# Fitting a minibinder to a helix and strand edge of an AsnC-type protein

A protein surface that puts a partly hydrophobic helix beside an exposed β-strand edge poses a double chemical problem. A binder has to cover nonpolar side chains closely while supplying partners for the polar groups it cuts off from water. Here that surface belonged to an HTH AsnC-type domain-containing protein from Spirochaetota, and the design was a 70-residue minibinder.

Target sequence: MSVRVDKIDWQIIRILEKNGRAPNKEIAEQIGVSEGTVRNRIKKLTDHQFLRIRGLTNPNDRTEESLVYMGIKIAVNRNSMKISEAVSKLSCVKSVAVVTGRYDLFVEVYVEPYNIIKFLSTELAKIDSIVSVESFIALHCVNKFV

Starting binder: QEKSQRRLRELLRSLKEDSGFNAEQLQEIVDLLEELAEDQDSDFRLHVDVENHGDNVLFRLRLDYLHRQQ

Predicted structure:
Amino acid sequence: MSVRVDKIDWQIIRILEKNGRAPNKEIAEQIGVSEGTVRNRIKKLTDHQFLRIRGLTNPNDRTEESLVYMGIKIAVNRNSMKISEAVSKLSCVKSVAVVTGRYDLFVEVYVEPYNIIKFLSTELAKIDSIVSVESFIALHCVNKFV
Amino acid sequence: QEKSQRRLRELLRSLKEDSGFNAEQLQEIVDLLEELAEDQDSDFRLHVDVENHGDNVLFRLRLDYLHRQQ
């Protein structure tokens, strides 16, 4: 089900992009609507998964787990969307994108480096349409929060 | 085995904390990952490769699942 997003919704979103803890009352005052309107619009946006408000961490400051990007190649004539959904349910997987280019999926994984091989050989290996995976261990990130 | 696991964790922690790495640390990470893969006697092939181009170090970690290509 698609959500309808109007001008008021975008005004709320832009404020939350700068401060995810902005109180509904302050948002309402800034854009000229009632607090109830703001509350109802945020609930609509989050219930439909158009907006997500979360605490994020800086991967450069986490010492136990690393952000790993993975380019995945899938066997020819397989459904990339269905495979992406299966990958998205694996532990440690933070996101999956179906992409253009030399890979079919681009995946973000947050995992202890020792467990990269274990993830590839156990969890990911269970998806039999996957042919190969190239892993890119993020050594330093700029403007990336996870 | 436990020593390899601990060393790998230490190396990656050091790289993150010091904001630097060099080709020797990257190569040691490669060697440790290859050692861990050899312990996983299974139907895949791990390819770990380092390309040193002077100021640039390229690190490749690719896993191919055997008997799946069409």
């Amino acid at each position: 089900m698609s959500v309808r997003v109007d001008k008021i919704d975008w005004q709320i979103i832009r404020i939350l992009e700068k401060n995810g803890r902005a109180p509904n009352k302050e948002i309402a005052e800034q854009i000229g609507v009632s607090e109830g309107t703001v509350r109802n619009r945020i609930k609509k946006l989050t219930d439909h998964q158009f907006l997500r408000i979360r605490g994020l961490t800086n991967p450069n400051d986490r010492t136990e787990e690393s952000l790993v990007y993975m380019g995945i190649k899938i066997a020819v004539n397989r459904n990339s969307m269905k495979i992406s959904e299966a990958v998205s349910k694996l532990s440690c997987v933070k996101s999956v994108a179906v992409v253009t280019g030399r890979y079919d999926l681009f995946v973000e994984v947050y995992v202890e480096p020792y467990n990269i091989i274990k993830f590839l050989s156990t969890e990911l290996a269970k998806i039999d349409s996957i042919v190969s995976v190239e892993s890119f261990i993020a050594l330093h990130c700029v403007n990336k929060f996870v | 085995q436990e020593k390899s696991q601990r060393r790998l964790r230490e190396l990656l922690r050091s790289l993150k904390e010091d904001s630097g790495f060099n080709a020797e640390q990257l190569q040691e990470i490669v060697d440790l990952l290859e050692e861990l893969a050899e312990d996983q006697d299974s139907d895949f092939r791990l390819h770990v490769d380092v390309e040193n181009h002077g100021d640039n170090v390229l690190f490749r970690l690719r896993l191919d699942y055997l008997h799946r290509q069409q």

All structures and effects described here were predicted by computation, and none was measured in the laboratory. Each step applied a set of substitutions to the running best and was carried forward only if it improved on it. Because the substitutions came in groups, explanations involving any single one are inferences.

## Step 1: K16R, L36I and E51R

Together, K16R, L36I and E51R gave a large predicted gain. In the binder's first helix, Lys16 had hydrogen-bonded to target Ser66, whereas arginine lay against target Leu139 and His140. In its second helix, Ile36 kept leucine's contact with target Tyr114 and also reached Ile117. Binder position 51, on the first strand, stayed out of contact, while binder Ser42 gained a hydrogen bond to the target's Ser121 backbone. Broader coverage of nonpolar surface plausibly helped, and this design became the running best.

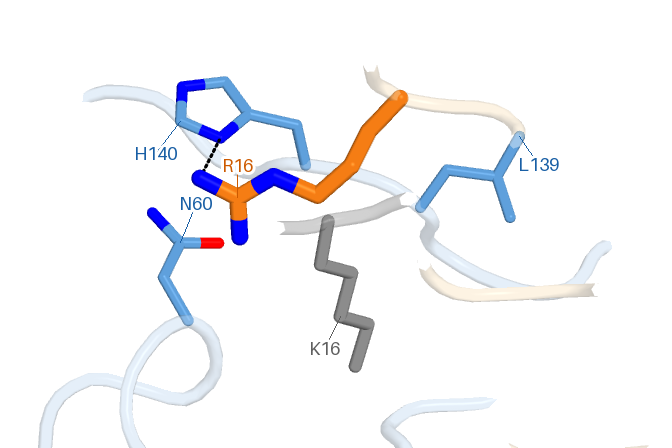
K16R near target Asn60, Leu139 and His140, with the old binder overlaid on the new pose, the old side chain in gray, the new in orange and target residues in blue. Here and below, any dashes link polar atoms that lie close in one sampled model; the text goes by what most predictions agree on, which may be fewer bonds.

## Step 2: Q1S, Q5R and Q25V

The design carrying Q1S, Q5R and Q25V was predicted to bind worse and was dropped. At the binder's N-terminus, Ser1 exchanged packing against target Tyr114 for a backbone hydrogen bond, and Arg5 added a salt bridge to target Glu112. Binder position 25 remained off the interface. Binder Phe59, however, lost target Ile137, which may have outweighed the new polar contacts.

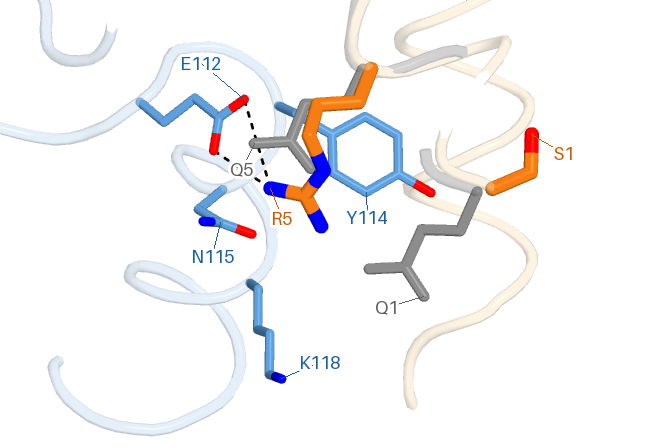
Q5R and Q1S beside target Glu112, Tyr114, Asn115 and Lys118.

## Step 3: Q1G, L8M and L33F

Introducing Q1G, L8M and L33F was predicted to strengthen binding. The binder's Gly1 used its backbone to hydrogen-bond to target Tyr114, where glutamine had packed. Binder Met8 still covered target Pro113 and Tyr114, and binder Phe33 still met target Ile117. Elsewhere, binder Gln5 gained a hydrogen bond to target Glu112, and binder Phe44 and Leu61 reached target Ile117 and Ile116, respectively. Flexible methionine and bulkier phenylalanine may have seated the surrounding residues more snugly. All three substitutions entered the running best.

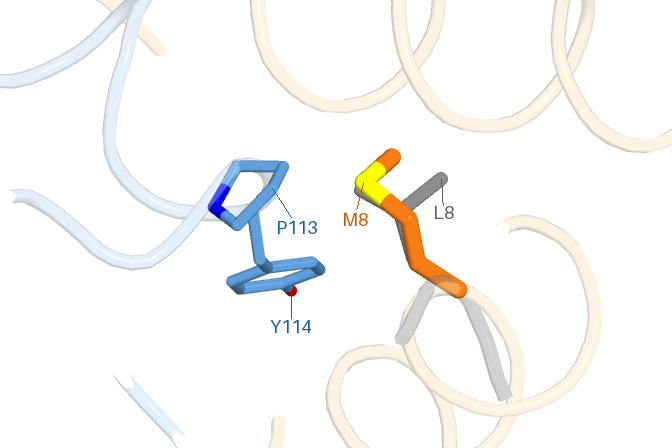
L8M against target Pro113 and Tyr114.

## Step 4: D41P, D49T and R62K

D41P, D49T and R62K were predicted to be harmless but brought no gain, so they were not kept. Binder positions 41 and 49 had no lasting target contact before or after. On the binder's second strand, Lys62 rested against target Glu134 as arginine had, preserving a long, positive side chain beside an acid. Binder Arg60 gained a salt bridge to that glutamate, perhaps offsetting contacts lost by binder Phe59 and Asp64.

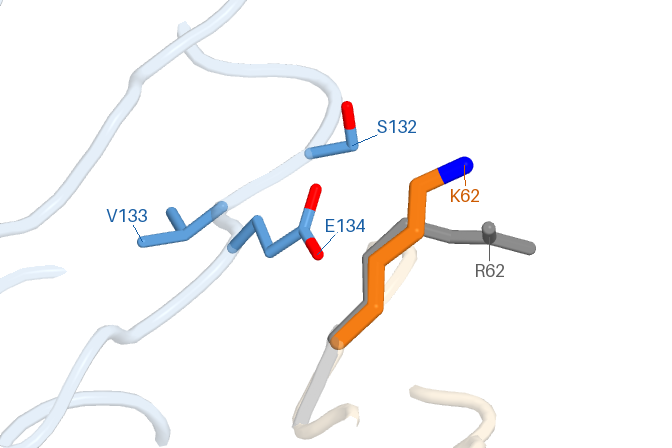
R62K alongside target Ser132, Val133 and Glu134.

## Step 5: F33L, A37V and S42N

A large predicted loss followed F33L, A37V and S42N. Back as leucine, binder residue 33 no longer held target Ile117, although binder Val37 now packed there more fully than alanine had. In the adjoining binder loop, Asn42 lacked serine's hydrogen bond to the target's Ser121 backbone, and Gln40 lost its bond to the same residue. The added valine contact apparently could not make up for these losses.

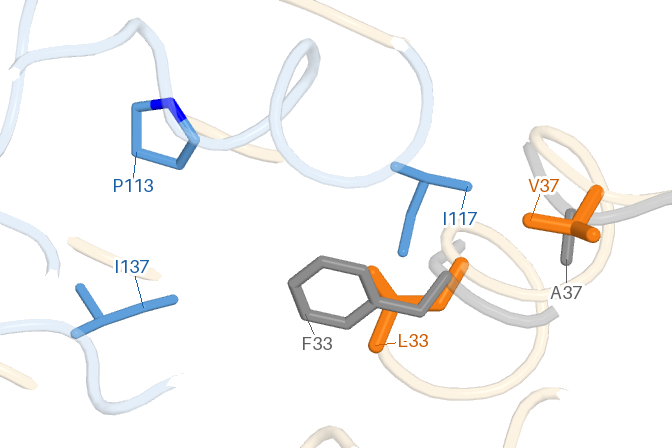
F33L and A37V with target Pro113, Ile117 and Ile137.

## Step 6: R9K, L12M and F33M

R9K, L12M and F33M were predicted to weaken binding. Binder Arg9 had formed a salt bridge with target Glu112, but lysine paired with target Glu64 instead. Binder Met12 added target Ile137 to its Pro113 contact, and binder Met33 stayed on target Ile117. Meanwhile, binder Phe44 and Leu61 lost the packing they had acquired in step 3, suggesting a looser fit around the target helix.

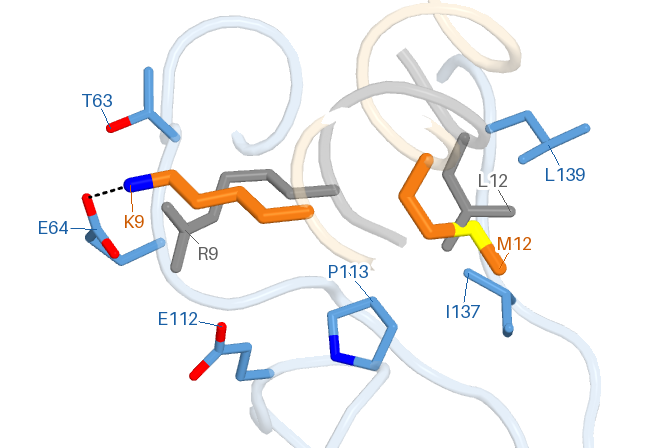
L12M and R9K among target Glu64, Glu112, Pro113 and Ile137.

## Step 7: M8L, F44I and R62Y

Combining M8L, F44I and R62Y was predicted to be harmful. Binder Leu8 kept methionine's partners, but binder Ile44 only grazed target Ile117 and Ser121, which the phenylalanine ring had covered. Binder Tyr62 spread along target Ser132 to Glu134 and hydrogen-bonded to Ser132, while binder Asp64 lost its own bond to that serine. The shorter reach of isoleucine was one likely cost.

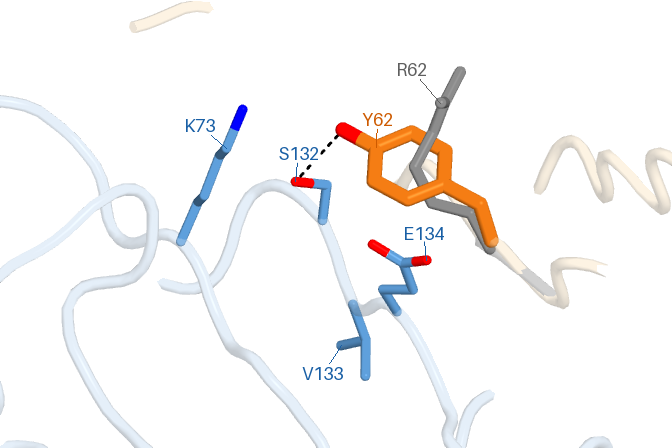
R62Y near target Lys73, Ser132, Val133 and Glu134.

## Step 8: Y65K, R68Q and Q69K

Y65K, R68Q and Q69K were predicted to destabilize the complex severely. Binder Tyr65 had nestled among target Leu120, Ala125, Ile130 and Val131, hydrogen-bonding to the Leu120 backbone. Binder Arg68 had bonded to the backbone of target Ala125, Ile127 and Ile130, whereas binder Gln69 only brushed target Val131. The variant could not be placed reliably, so its contacts were unknown. Putting charged lysine in a largely nonpolar pocket and removing arginine's hydrogen-bond donors could both have contributed.

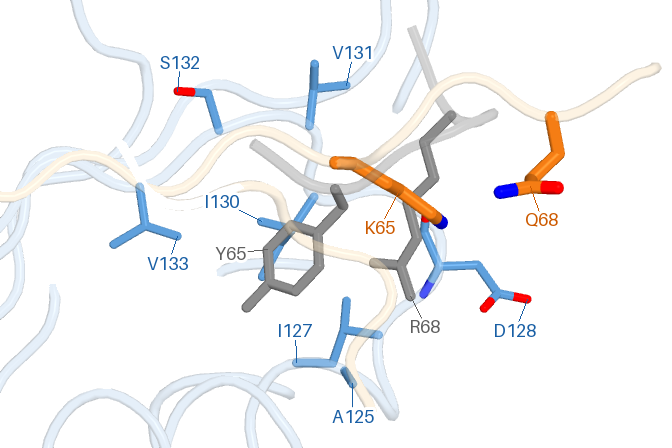
Y65K and R68Q with target Ala125, Ile127, Asp128, Ile130 and Val131.

## Step 9: Q5Y, L12W and R13S

With Q5Y, L12W and R13S in its first helix, the binder was predicted to bind worse. Its Tyr5 kept glutamine's contacts, its Trp12 additionally reached target Ile137, and its Ser13 gave up a marginal contact with target Thr63. Their neighbors suffered: binder Ser4, Met8 and Arg9 lost their interactions with target Tyr114, Pro113 and Glu112, respectively. The large rings may have nudged the helix out of position.

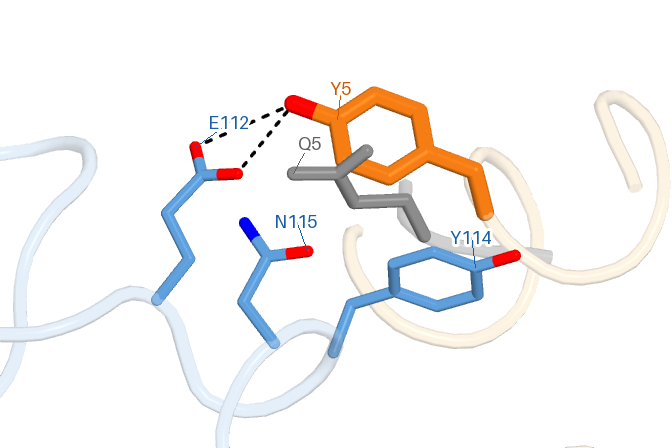
Q5Y beside target Glu112, Tyr114 and Asn115.

## Step 10: I36M, Y65K and R68Q

I36M with Y65K and R68Q produced a large predicted loss. No trustworthy pose emerged, so there was no telling whether binder Met36 kept isoleucine's packing on target Tyr114 and Ile117. Steps 8 and 10 shared Y65K and R68Q, which cast suspicion on that pair without separating its members.

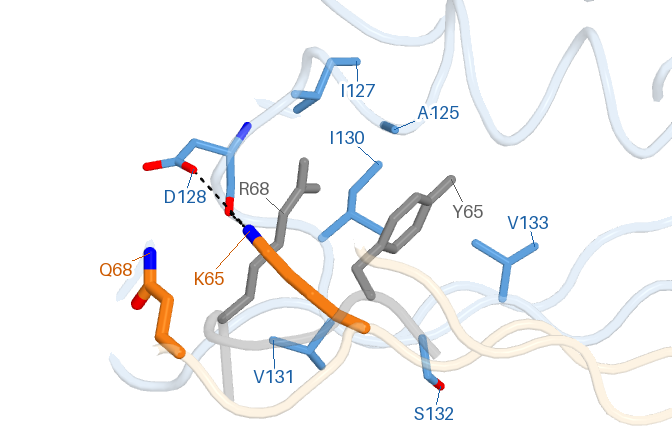
Y65K and R68Q near target Ala125, Ile127, Asp128 and Ile130.

## Step 11: S4P, Q5S and F44L

S4P, Q5S and F44L were predicted to destabilize the complex. Binder Pro4 still touched target Tyr114, but the short Ser5 beside it no longer reached target Glu112. Binder Leu44 kept target Ser121 and lost Ile117, so, like isoleucine, it covered less than phenylalanine. Proline's rigid backbone may also have redirected the binder's N-terminus, where Gly1 lost its hydrogen bond.

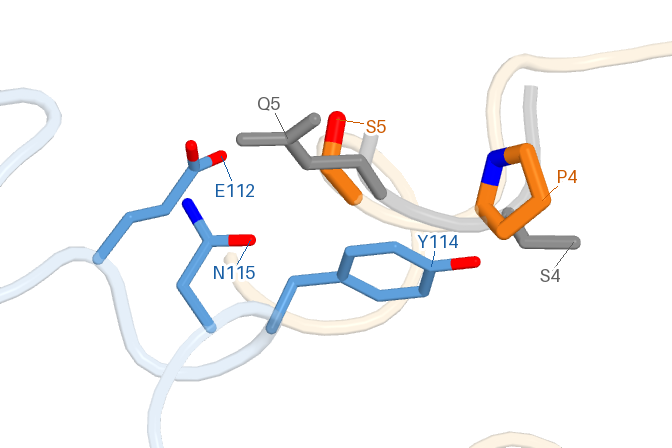
Q5S and S4P next to target Glu112, Tyr114 and Asn115.

## Step 12: G1S, S4Q and Q5R

The result of G1S, S4Q and Q5R was a predicted loss. Binder Ser1 preserved the backbone hydrogen bond to target Tyr114, binder Gln4 added a bond to that tyrosine, and binder Arg5 replaced glutamine's hydrogen bond to target Glu112 with a salt bridge. Apart from binder Leu61 leaving target Ile116, the contacts explained little. Exposed polar pairs often earn less than they appear to, because water competes for both partners.

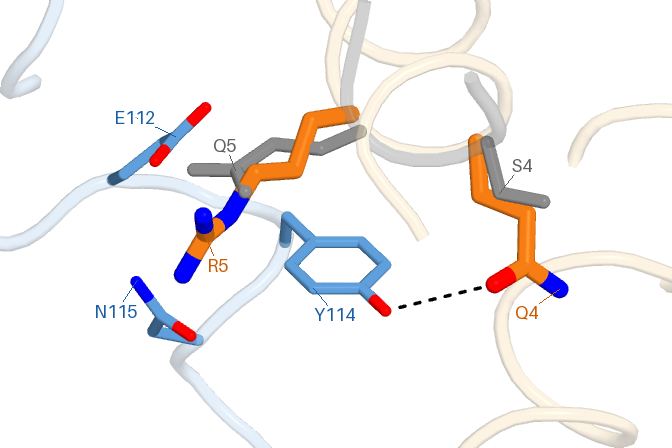
Q5R and S4Q facing target Glu112, Tyr114 and Asn115.

## Step 13: Q5I, R9N and D64V

Q5I, R9N and D64V were predicted to weaken binding sharply. Target Glu112 lost both its hydrogen bond from binder Gln5 and its salt bridge with binder Arg9, as isoleucine is nonpolar and asparagine is short and neutral. Binder Val64 lay against target Ser132 without aspartate's hydrogen bond. Leaving these polar target groups without partners was a plausible penalty.

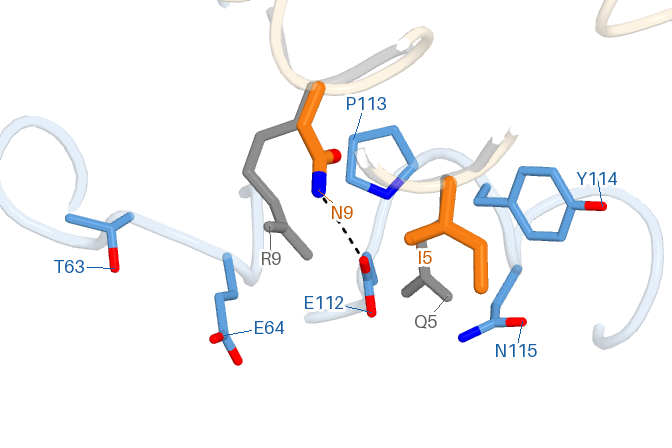
Q5I and R9N with target Glu64, Glu112, Pro113 and Tyr114.

## Step 14: M8V, F33V and D64Q

The M8V, F33V and D64Q variant was predicted to bind far worse. Binder Val8 retained target Pro113 and Tyr114, but binder Val33 scarcely reached target Ile117, and the packing gained by binder Phe44 and Leu61 disappeared again. Binder Gln64 touched target Ser132 without hydrogen-bonding. Valine is small and a poor helix former, so both underpacking and less stable helices may have mattered.

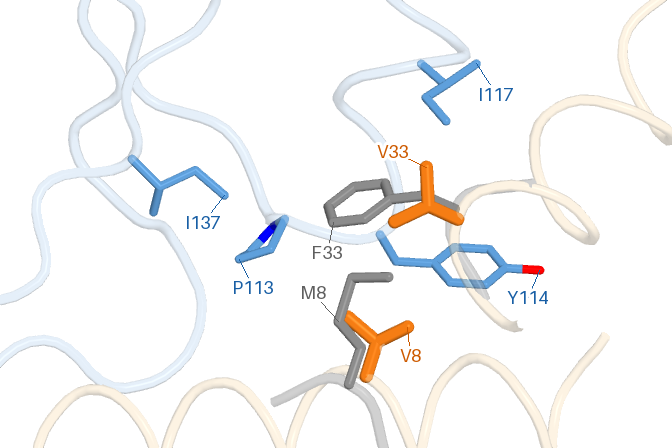
M8V and F33V opposite target Pro113, Tyr114, Ile117 and Ile137.

## Step 15: R9W, L46I and R62N

R9W, L46I and R62N were predicted to be very harmful. Binder Trp9 leaned on target Pro113 in place of arginine's salt bridge to Glu112, and binder Gly1, Ser4 and Gln5 all lost interactions. Binder Ile46 kept leucine's contact with target Ile117, while binder Asn62 hardly reached target Glu134. Removing positive side chains from beside these glutamates probably contributed.

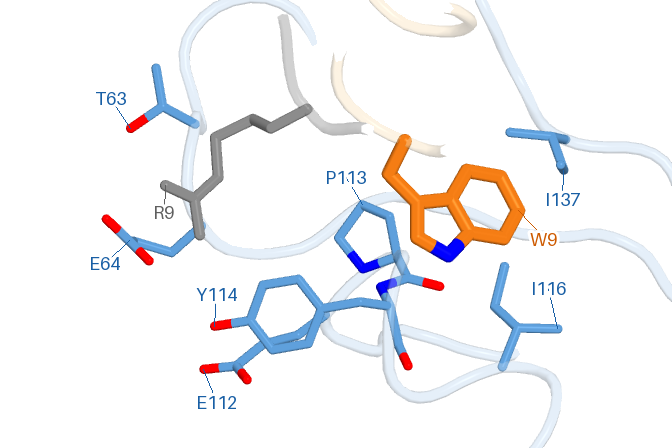
R9W among target Glu64, Glu112, Pro113 and Tyr114.

## Step 16: F33M, Y65W and R68Y

F33M, Y65W and R68Y brought a steep predicted loss. The pose was too uncertain to show what replaced the contacts of binder Phe33, Tyr65 and Arg68. Tryptophan is bulkier than tyrosine and lacks its hydroxyl, and tyrosine cannot reproduce arginine's spread of donors, so either could have been a poor match for the target's pocket and loop.

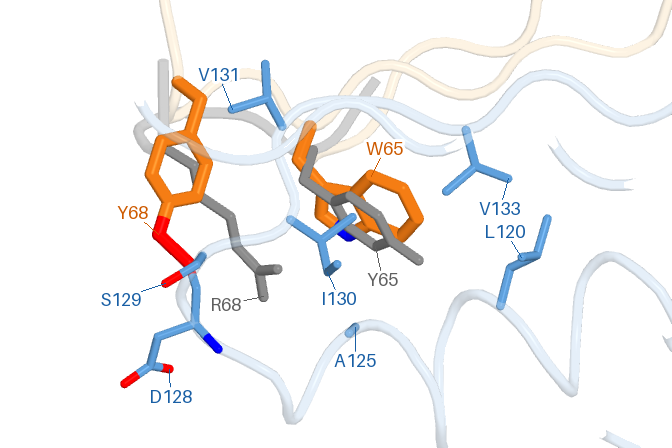
Y65W and R68Y with target Leu120, Ala125, Asp128, Ile130 and Val131.

## Step 17: L15Q, L46A and Q70M

L15Q, L46A and Q70M were predicted to destabilize the complex greatly. Binder Gln15 lost leucine's faint contact with target Leu139, and binder Ala46 fell short of target Ile117. The binder shifted, its Phe21 gaining contacts as its N-terminus lost them. Its terminal Met70 settled on target Val131, whereas glutamine had skimmed target Ala75 and Val76. Removing the leucines may have undermined the binder's own core as well as the interface.

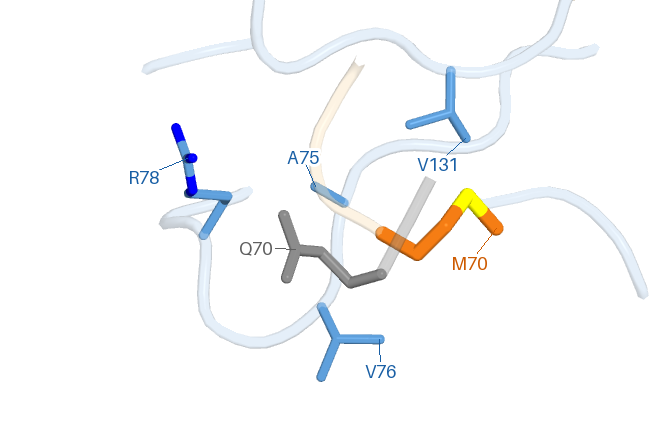
Q70M near target Ala75, Val76, Arg78 and Val131.

## Step 18: L15K, I36M and R68F

After L15K, I36M and R68F, the design was predicted to bind much worse. Binder Lys15 met target Leu139 more fully than leucine had, and binder Met36 kept isoleucine's partners. Binder Phe68 lay on target Ser129, Ile130 and Val131, but its ring could not supply arginine's hydrogen bonds to the target backbone. That seemed the likeliest cost, although binder Gly1 and Gln5 also lost hydrogen bonds.

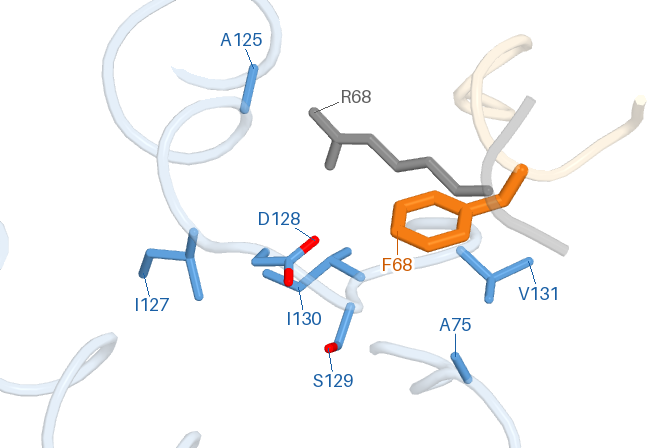
R68F beside target Ala125, Ile127, Ser129, Ile130 and Val131.

## The resulting design

The best design overall came from step 3 and carried Q1G, L8M, K16R, L33F, L36I and E51R. It was predicted to bind far better than the starting binder, with a confidently modelled interface.

Final binder: GEKSQRRMRELLRSLREDSGFNAEQLQEIVDLFEEIAEDQDSDFRLHVDVRNHGDNVLFRLRLDYLHRQQ

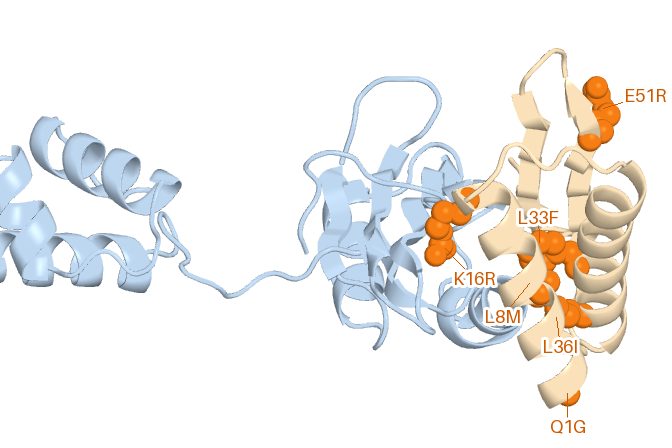
The whole final complex, with the target in pale blue, the binder in pale orange and side chains that differ from the start as orange spheres.

## What this target wants from a binder

Along the target helix, the predictions favored close hydrophobic coverage. Binder Met8 and Leu12 covered target Pro113, while binder Phe33, Ile36, Phe44 and Leu46 surrounded target Ile117. At the margins, the favored design paired binder Gln5 and Arg9 with target Glu112, binder Ser42 with target Ser121, and binder Arg16 with target Leu139.

Along the target's strand edge, they favored backbone pairing through binder Leu61, Leu63 and Tyr65, supported by arginine or lysine at binder position 62 and aspartate at 64. Binder Tyr65 supplied a ring for the nonpolar pocket and a hydroxyl for its backbone, and binder Arg68 supplied donors for the adjacent loop. Every step that replaced this arginine gave a large predicted loss, though none changed it alone.

The predictions argued against shrinking the side chains around target Ile117, crowding the binder's first helix with large rings, and trading hydrogen-bonding groups for nonpolar ones. Added peripheral contacts did not rescue designs that gave up central packing or bonds to the target backbone.